The binder covers a patch of ferrous iron transport protein A, from Eubacteriales, where a helix rich in charged residues lies beside largely nonpolar strands and their connecting loops. It is a nanobody of 121 residues, numbered sequentially rather than by an antibody scheme.

Target sequence: MKENLHATKKANALCDLKKGQFGCVNGLDSSEGMNRRLQDIGLIEGTTVECVQLSPGGELAAYLVRGAVMALRTEDAAKVYINKM

Starting binder: QVQLQESGGGLVQPGGSLRLSCAASGRIGSRYIVSWFRQAPGKEREFVAVADIFGGITFYADSVQGRFTVSRDDAKNTVYLQMNSLKPEDTAVYYCAILIREGQSNAKTYWGQGTQVTVSS

The two are predicted to dock like this:
Amino acid sequence: MKENLHATKKANALCDLKKGQFGCVNGLDSSEGMNRRLQDIGLIEGTTVECVQLSPGGELAAYLVRGAVMALRTEDAAKVYINKM
Amino acid sequence: QVQLQESGGGLVQPGGSLRLSCAASGRIGSRYIVSWFRQAPGKEREFVAVADIFGGITFYADSVQGRFTVSRDDAKNTVYLQMNSLKPEDTAVYYCAILIREGQSNAKTYWGQGTQVTVSS
């Protein structure tokens, strides 16, 4: 008997959150240098994040991480995998 | 450990300006993210502005875009929120929050006590 091992369909990324949605970081899929930068801003496995605002053009978003807000380009946020909450 | 102190709040008429300061004591280095929040009575805390020095990104809440500017002075361990063209809707307690790296894989957020801004005739 096979079963869905995950509730979400393939990895969702941070950039998939709409305003007001939460996710829990579960992986990074960038180069070593870029992964280090993302970790430095607190995007490490197990961290809860919330999308608090999207830019009008969709190229940037603001995320609440550990009580502070940070902005990321969509291309960078696409490399941060999450489980939606 | 880091302690934050906001200042610069007060009573101002509509159309006026204020500059809030958030002074940090302790070790904050140069790789930190500052964000400003505000909370009006009976409302949830909302973000106001963020400056991400890793990529030079500054992002503002829609309600303050074009009127508020975030800056920092690393020599003084101080971050600023310049608020121009103030409206009564900007009345709130304003908080700074600083997210800094502590250790190899840790980041921690520090908060100030808040400073009251009141915009009224």

At the outset, binder residues Arg31 and Arg101 form salt bridges with target Asp40 on the helix. Binder Phe37, Phe47 and Val50 gather around target Val69, while binder Phe59 lies across the strands. Below, residues belong to the binder unless marked as the target's.

All structures and effects on binding are computed from a model of the interface, not measured. Each round modifies the best design so far, called the reference, and only changes that improve on it are carried forward.

## Round 1: positions 31 and 54

The binder is modified with aspartate in place of Arg31 and tyrosine in place of Phe54, and its predicted affinity holds steady. Position 31 loses its salt bridge to target Asp40 and finds no lasting partner. Tyr54 keeps the contact with target Ile41 and adds target Arg37, so losses and gains may balance.

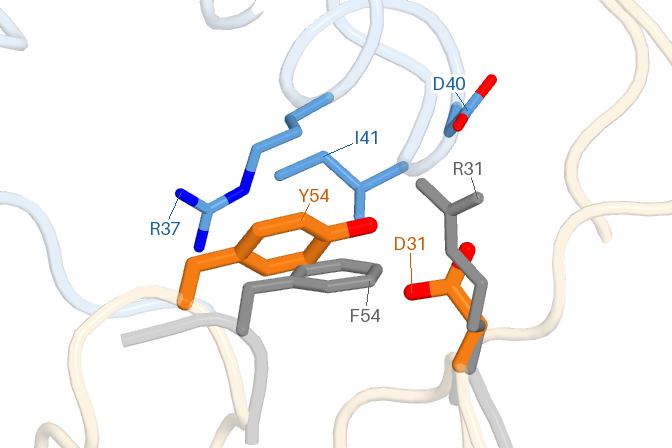
Aspartate in place of Arg31 and tyrosine in place of Phe54, with old side chains gray, new ones orange, and target Arg37, Asp40 and Ile41 blue. In every panel, a dashed line is a polar contact in that particular model; the description keeps to bonds found in a majority of the models.

## Round 2: position 31

Grafting leucine in place of Arg31 onto the reference loosens its predicted grip. Leucine cannot form the salt bridge to target Asp40, and the variant has no reliable placement on the target. A nonpolar side chain seems ill suited to this charged stretch of helix.

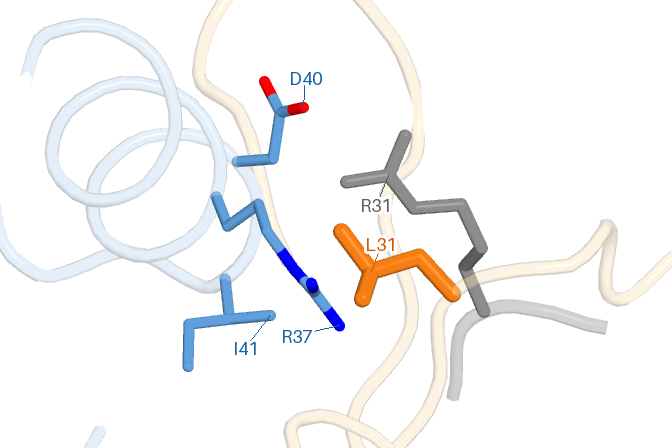
Leucine in place of Arg31, with target Arg37, Asp40 and Ile41.

## Round 3: positions 50 and 59

Modeling suggests that isoleucine in place of Val50, with glycine in place of Phe59, weakens binding. In the reference, Val50 touches target Val69 and Met70, and Phe59 spans target Gln53, Ser55, Ala61, Ala62 and Ala71. The variant's pose is uncertain. Losing the broad ring is a plausible cause, but the two changes are not separated.

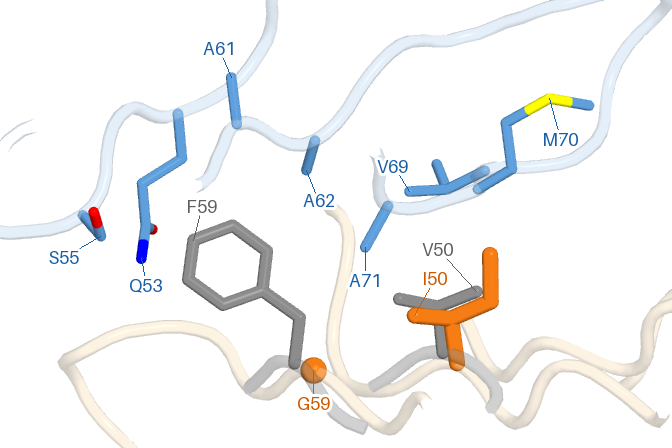
Isoleucine in place of Val50 and glycine in place of Phe59, laid onto the reference pose near target Gln53, Ala62 and Val69.

## Round 4: positions 52 and 55

What is modeled here is asparagine in place of Asp52 with leucine in place of Gly55, and binding appears unaffected. Asp52 only grazes target Ala71, whereas Asn52 hydrogen bonds to its backbone. Unlike glycine, Leu55 reaches target Met34 and makes a backbone hydrogen bond with target Arg73. The added contacts bring no evident benefit.

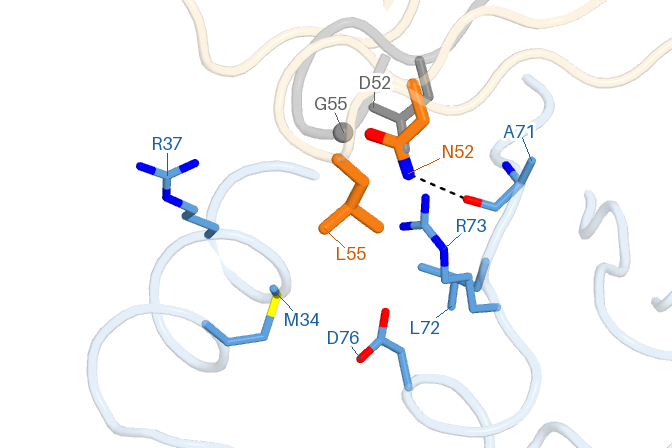
Asparagine in place of Asp52 and leucine in place of Gly55, with target Met34, Ala71 and Arg73.

## Round 5: position 35

The variant with arginine in place of Ser35 is predicted to be a weaker binder than the reference. Serine sits lightly against target Ala68 and Val69, and no dependable pose emerges with arginine. A long, charged side chain probably fits poorly against this nonpolar spot.

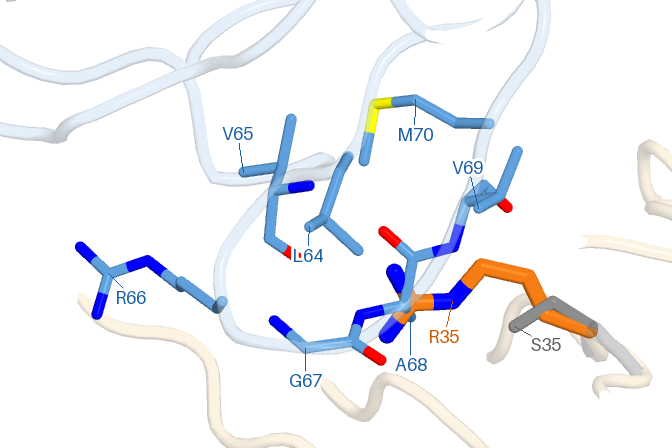
Arginine in place of Ser35, laid onto the reference pose near target Ala68, Val69 and Met70.

## Round 6: positions 97 and 109

The computed verdict on glutamine in place of Ala97 with aspartate in place of Thr109 is reduced binding. Ala97 has no stable contact, while Thr109 rests on target Ala68 and hydrogen bonds to the backbone of target Arg66. The variant cannot be placed with confidence, and either added bulk or added charge could be responsible.

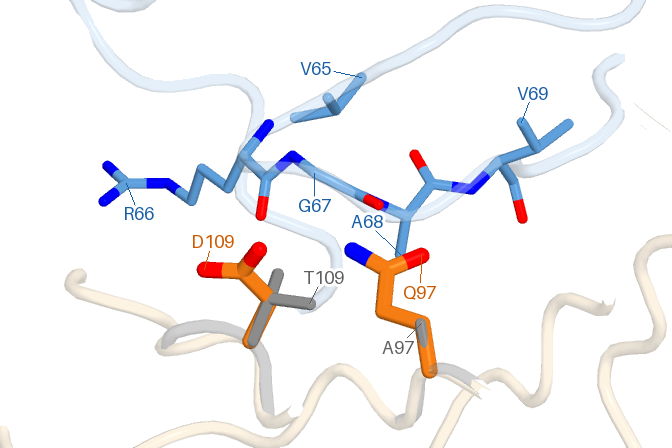
Glutamine in place of Ala97 and aspartate in place of Thr109, laid onto the reference pose near target Arg66 and Ala68.

## Round 7: position 31

With aspartate in place of Arg31 as the only change, predicted affinity rises. Position 31 trades its salt bridge with target Asp40 for one with target Arg37. Phe47 gains target Ala62, while Ile33 eases away from target Ile41 and Met70. The helix offers a partner for either charge, but none for leucine to pair with, and the tyrosine of round 1 apparently masks the benefit of aspartate. This variant becomes the reference.

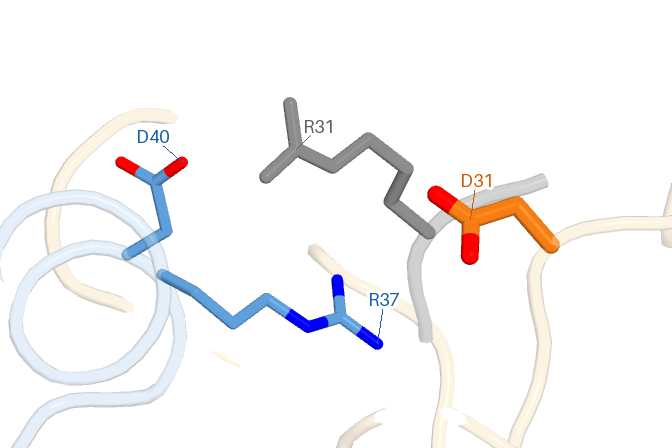
Aspartate in place of Arg31, with target Arg37 and Asp40.

## Round 8: position 109

Grafting leucine in place of Thr109 onto the new reference greatly improves its predicted grip. Threonine by now only brushes target Gly67 and Ala68, whereas leucine packs against both. Hydrogen bonds also appear from Ser35 to the backbone of target Val69, and between the backbones of Ala107 and target Asp40. The longer nonpolar side chain may help seat the whole CDR3 loop. Leu109 is kept.

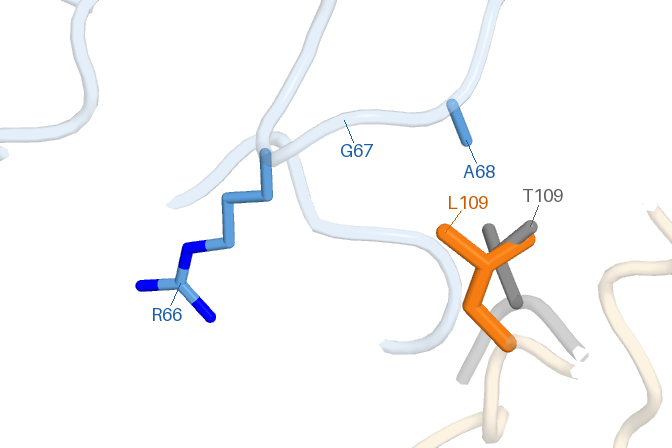
Leucine in place of Thr109, with the old binder laid onto the new pose near target Arg66, Gly67 and Ala68.

## Round 9: position 99

The modeled complex suggests that tyrosine in place of Leu99 loosens binding sharply. Tyrosine retains leucine's contact with target Ile41, hydrogen bonds to that residue's backbone and reaches target Ala68 and Met70. However, Asp52 loses the salt bridge it has acquired with target Arg37, and Ala107 loses its bond to target Asp40. The larger ring probably gains its contacts by displacing others.

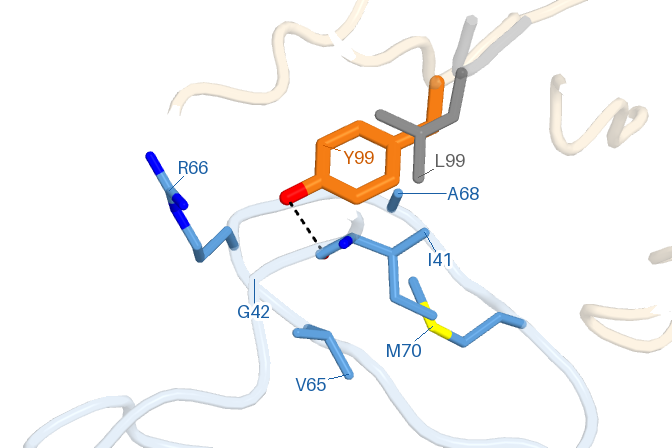
Tyrosine in place of Leu99, with target Ile41, Ala68 and Met70.

## Round 10: positions 54 and 58

Modeled next is glutamate in place of Phe54 with alanine in place of Thr58, which appears to impair binding severely. In the reference, Phe54 lies against target Arg37 and Thr58 skims target Leu60. Glutamate could in principle pair with the arginine, yet no convincing pose results. Loss of the ring is the likelier cause, though neither change is tested alone.

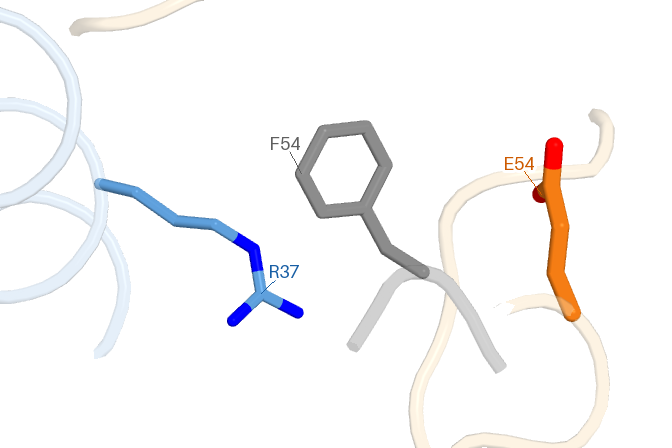
Glutamate in place of Phe54, laid onto the reference pose near target Arg37.

## Round 11: positions 55 and 105

The variant with threonine in place of Gly55 and arginine in place of Ser105 is a stronger predicted binder. Like glycine, Thr55 grazes target Arg37, and it also brushes target Arg73. Arg105 turns a faint contact with target Asp40 into a backbone hydrogen bond. That bond may help, but the credit belongs to the pair, and both join the reference.

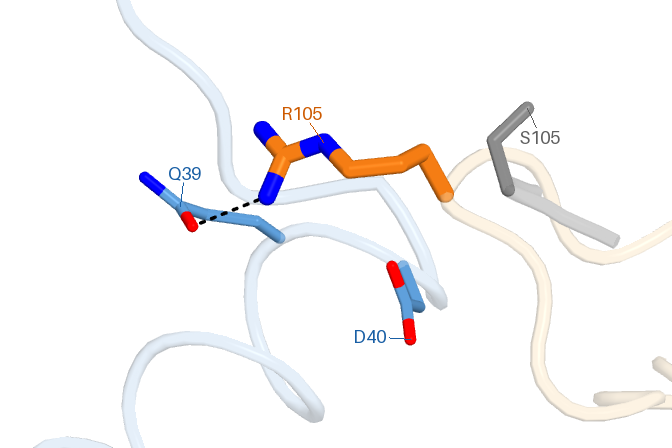
Arginine in place of Ser105, with target Gln39 and Asp40.

## Round 12: position 54

For isoleucine in place of Phe54, the computed verdict is greatly reduced binding. Packing against target Arg37 gives way to a glancing touch on target Arg73, and the binder shifts. Asp31 switches between the same two arginines, while Ser35 and Val50 lose hold of target Val69. Despite new contacts elsewhere, a branched side chain seems a poor substitute for the flat ring.

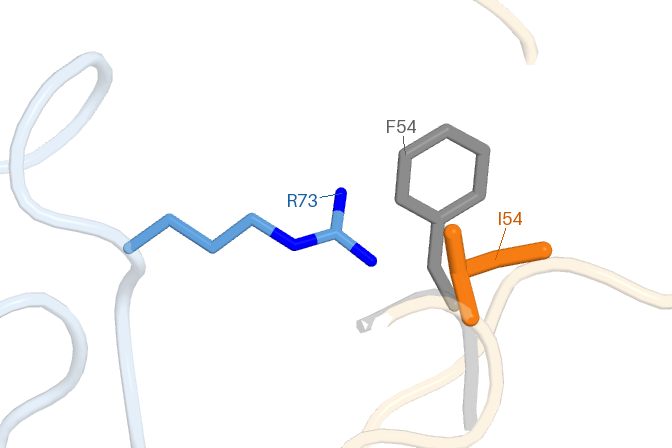
Isoleucine in place of Phe54, with the old binder laid onto the new pose near target Arg73.

## Round 13: position 106

The binder receives methionine in place of Asn106, and its expected affinity holds steady. Asparagine scarcely meets target Asp40, whereas methionine packs against it and target Ile44. This extra packing seems to count for little, and Asn106 stays.

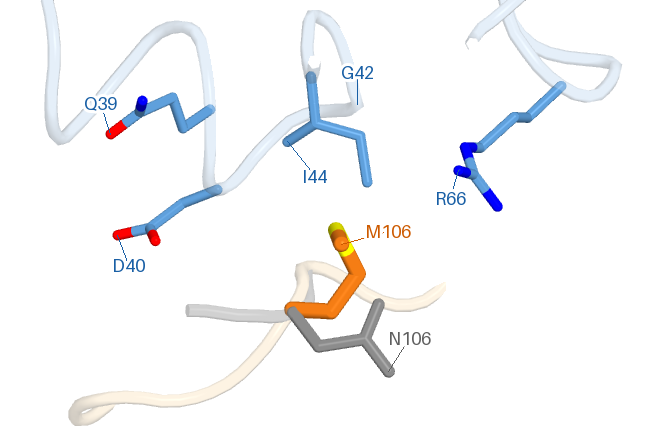
Methionine in place of Asn106, with target Asp40 and Ile44.

## Round 14: positions 33 and 52

Introducing phenylalanine in place of Ile33 and glutamine in place of Asp52 greatly loosens the predicted grip. Phe33 firms up light contacts with target Ile41 and Met70. Gln52 meets target Met70 and hydrogen bonds to the backbone of target Ala71, but the salt bridge to target Arg37 is gone. Either ring bulk or the lost charge may be costly; in round 4, position 52 has no such bridge to lose.

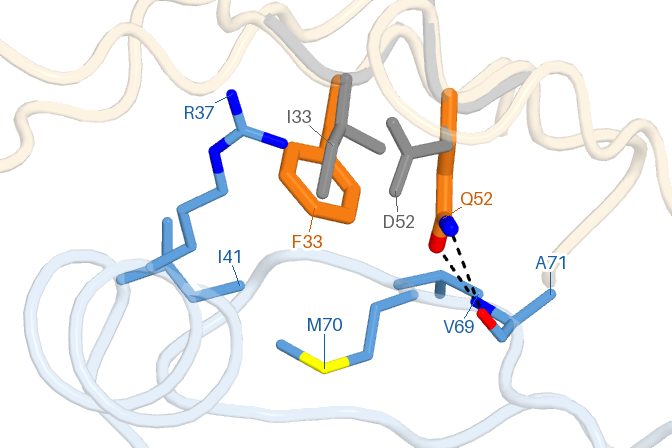
Phenylalanine in place of Ile33 and glutamine in place of Asp52, with target Arg37, Ile41, Met70 and Ala71.

## Round 15: position 33

The model suggests that leucine in place of Ile33 weakens binding. Isoleucine lightly touches target Arg37, Ile41, Val69 and Met70, while leucine settles on the methionine. Packing is lost between Phe47 and target Val52, and between Ala107 and target Ile41. Since the side chains are isomers, shape probably matters here.

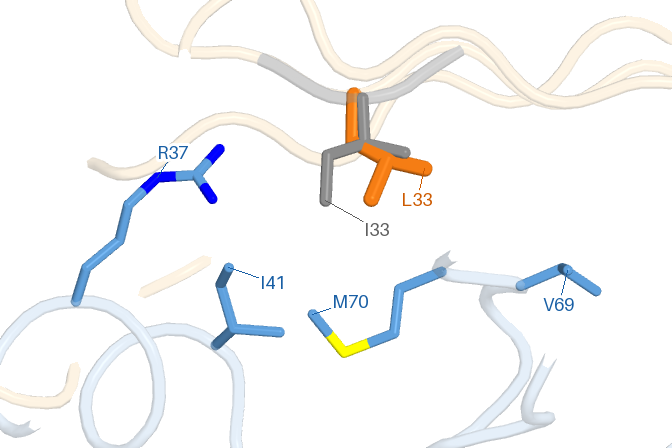
Leucine in place of Ile33, with target Arg37, Ile41, Val69 and Met70.

## Round 16: position 109

The change modeled here is valine in place of Leu109, and it appears to impair binding. Leucine covers target Gly67 and Ala68, but valine only just reaches the alanine. Valine resembles threonine in shape, which suggests that this position needs length as well as nonpolar character.

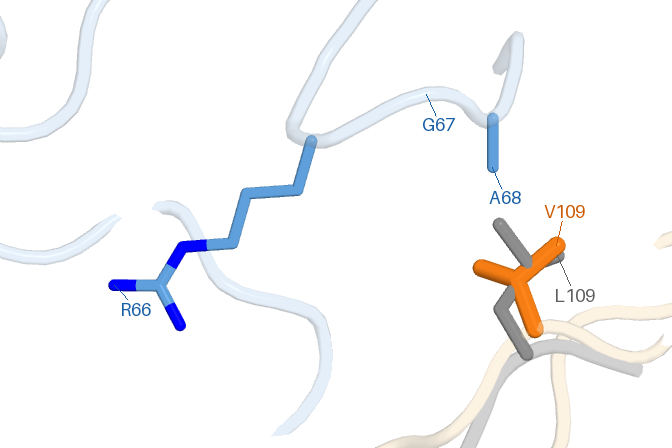
Valine in place of Leu109, with target Arg66, Gly67 and Ala68.

## Round 17: position 59

The variant with tyrosine in place of Phe59 is predicted to bind about as well as the reference. The ring keeps most of its packing, and hydrogen bonds form to target Gln53 and the backbones of target Leu54 and Ser55. These may merely repay the cost of taking a hydroxyl out of water. Phe59 stays.

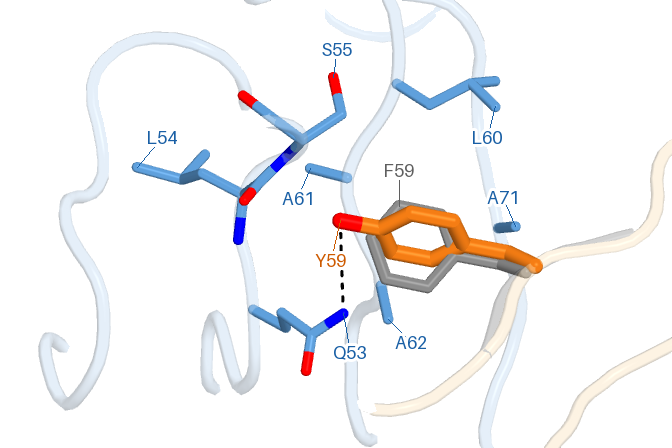
Tyrosine in place of Phe59, with target Gln53, Leu54, Ser55 and Ala71.

## Round 18: position 106

The verdict on alanine in place of Asn106 is essentially unchanged predicted binding. Both residues make only marginal contact with target Asp40. Together with round 13, this suggests a tolerant position, and the reference stands.

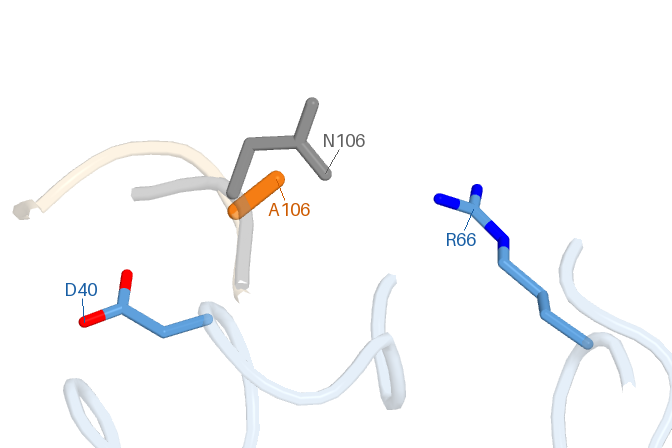
Alanine in place of Asn106, with target Asp40 and Arg66.

## What the target wants

The best design is the reference set in round 11, predicted to bind far better than the start. It carries aspartate in place of Arg31, threonine in place of Gly55, arginine in place of Ser105 and leucine in place of Thr109.

Final binder: QVQLQESGGGLVQPGGSLRLSCAASGRIGSDYIVSWFRQAPGKEREFVAVADIFTGITFYADSVQGRFTVSRDDAKNTVYLQMNSLKPEDTAVYYCAILIREGQRNAKLYWGQGTQVTVSS

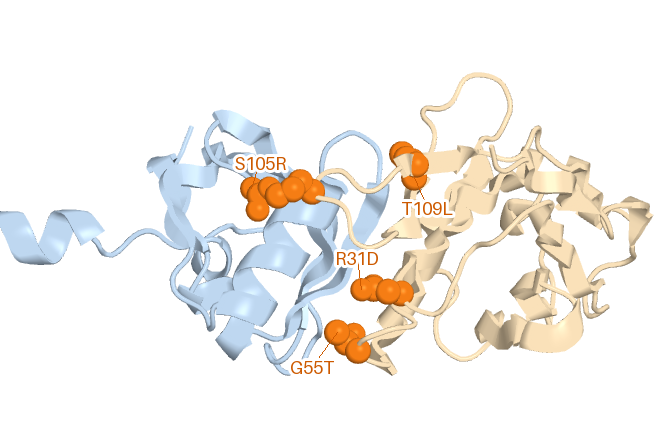
The final complex, with the target pale blue, the binder pale orange and side chains that differ from the start as orange spheres.

At the helix, the predictions favor surrounding target Arg37 with aspartates at binder positions 31 and 52 and phenylalanine at 54. Target Asp40 takes a salt bridge from binder Arg101 and backbone hydrogen bonds from binder positions 105 and 107.

Over the strands and loops, they favor nonpolar side chains of fitting size: an aromatic ring at 59, leucine at 109, and Phe37, Phe47 and Val50 around target Val69, with a small serine at 35 bonding to its backbone. Between helix and strands, they prefer isoleucine at 33 and leucine at 99.

The predictions argue against arginine at 35, a bulky ring at 99, leucine at 31 or 33, a shorter side chain at 109 and loss of the ring at 54. Extra contacts alone are a poor guide, since they bring no predicted gain at 59 or 106 and come at the expense of existing ones at 99.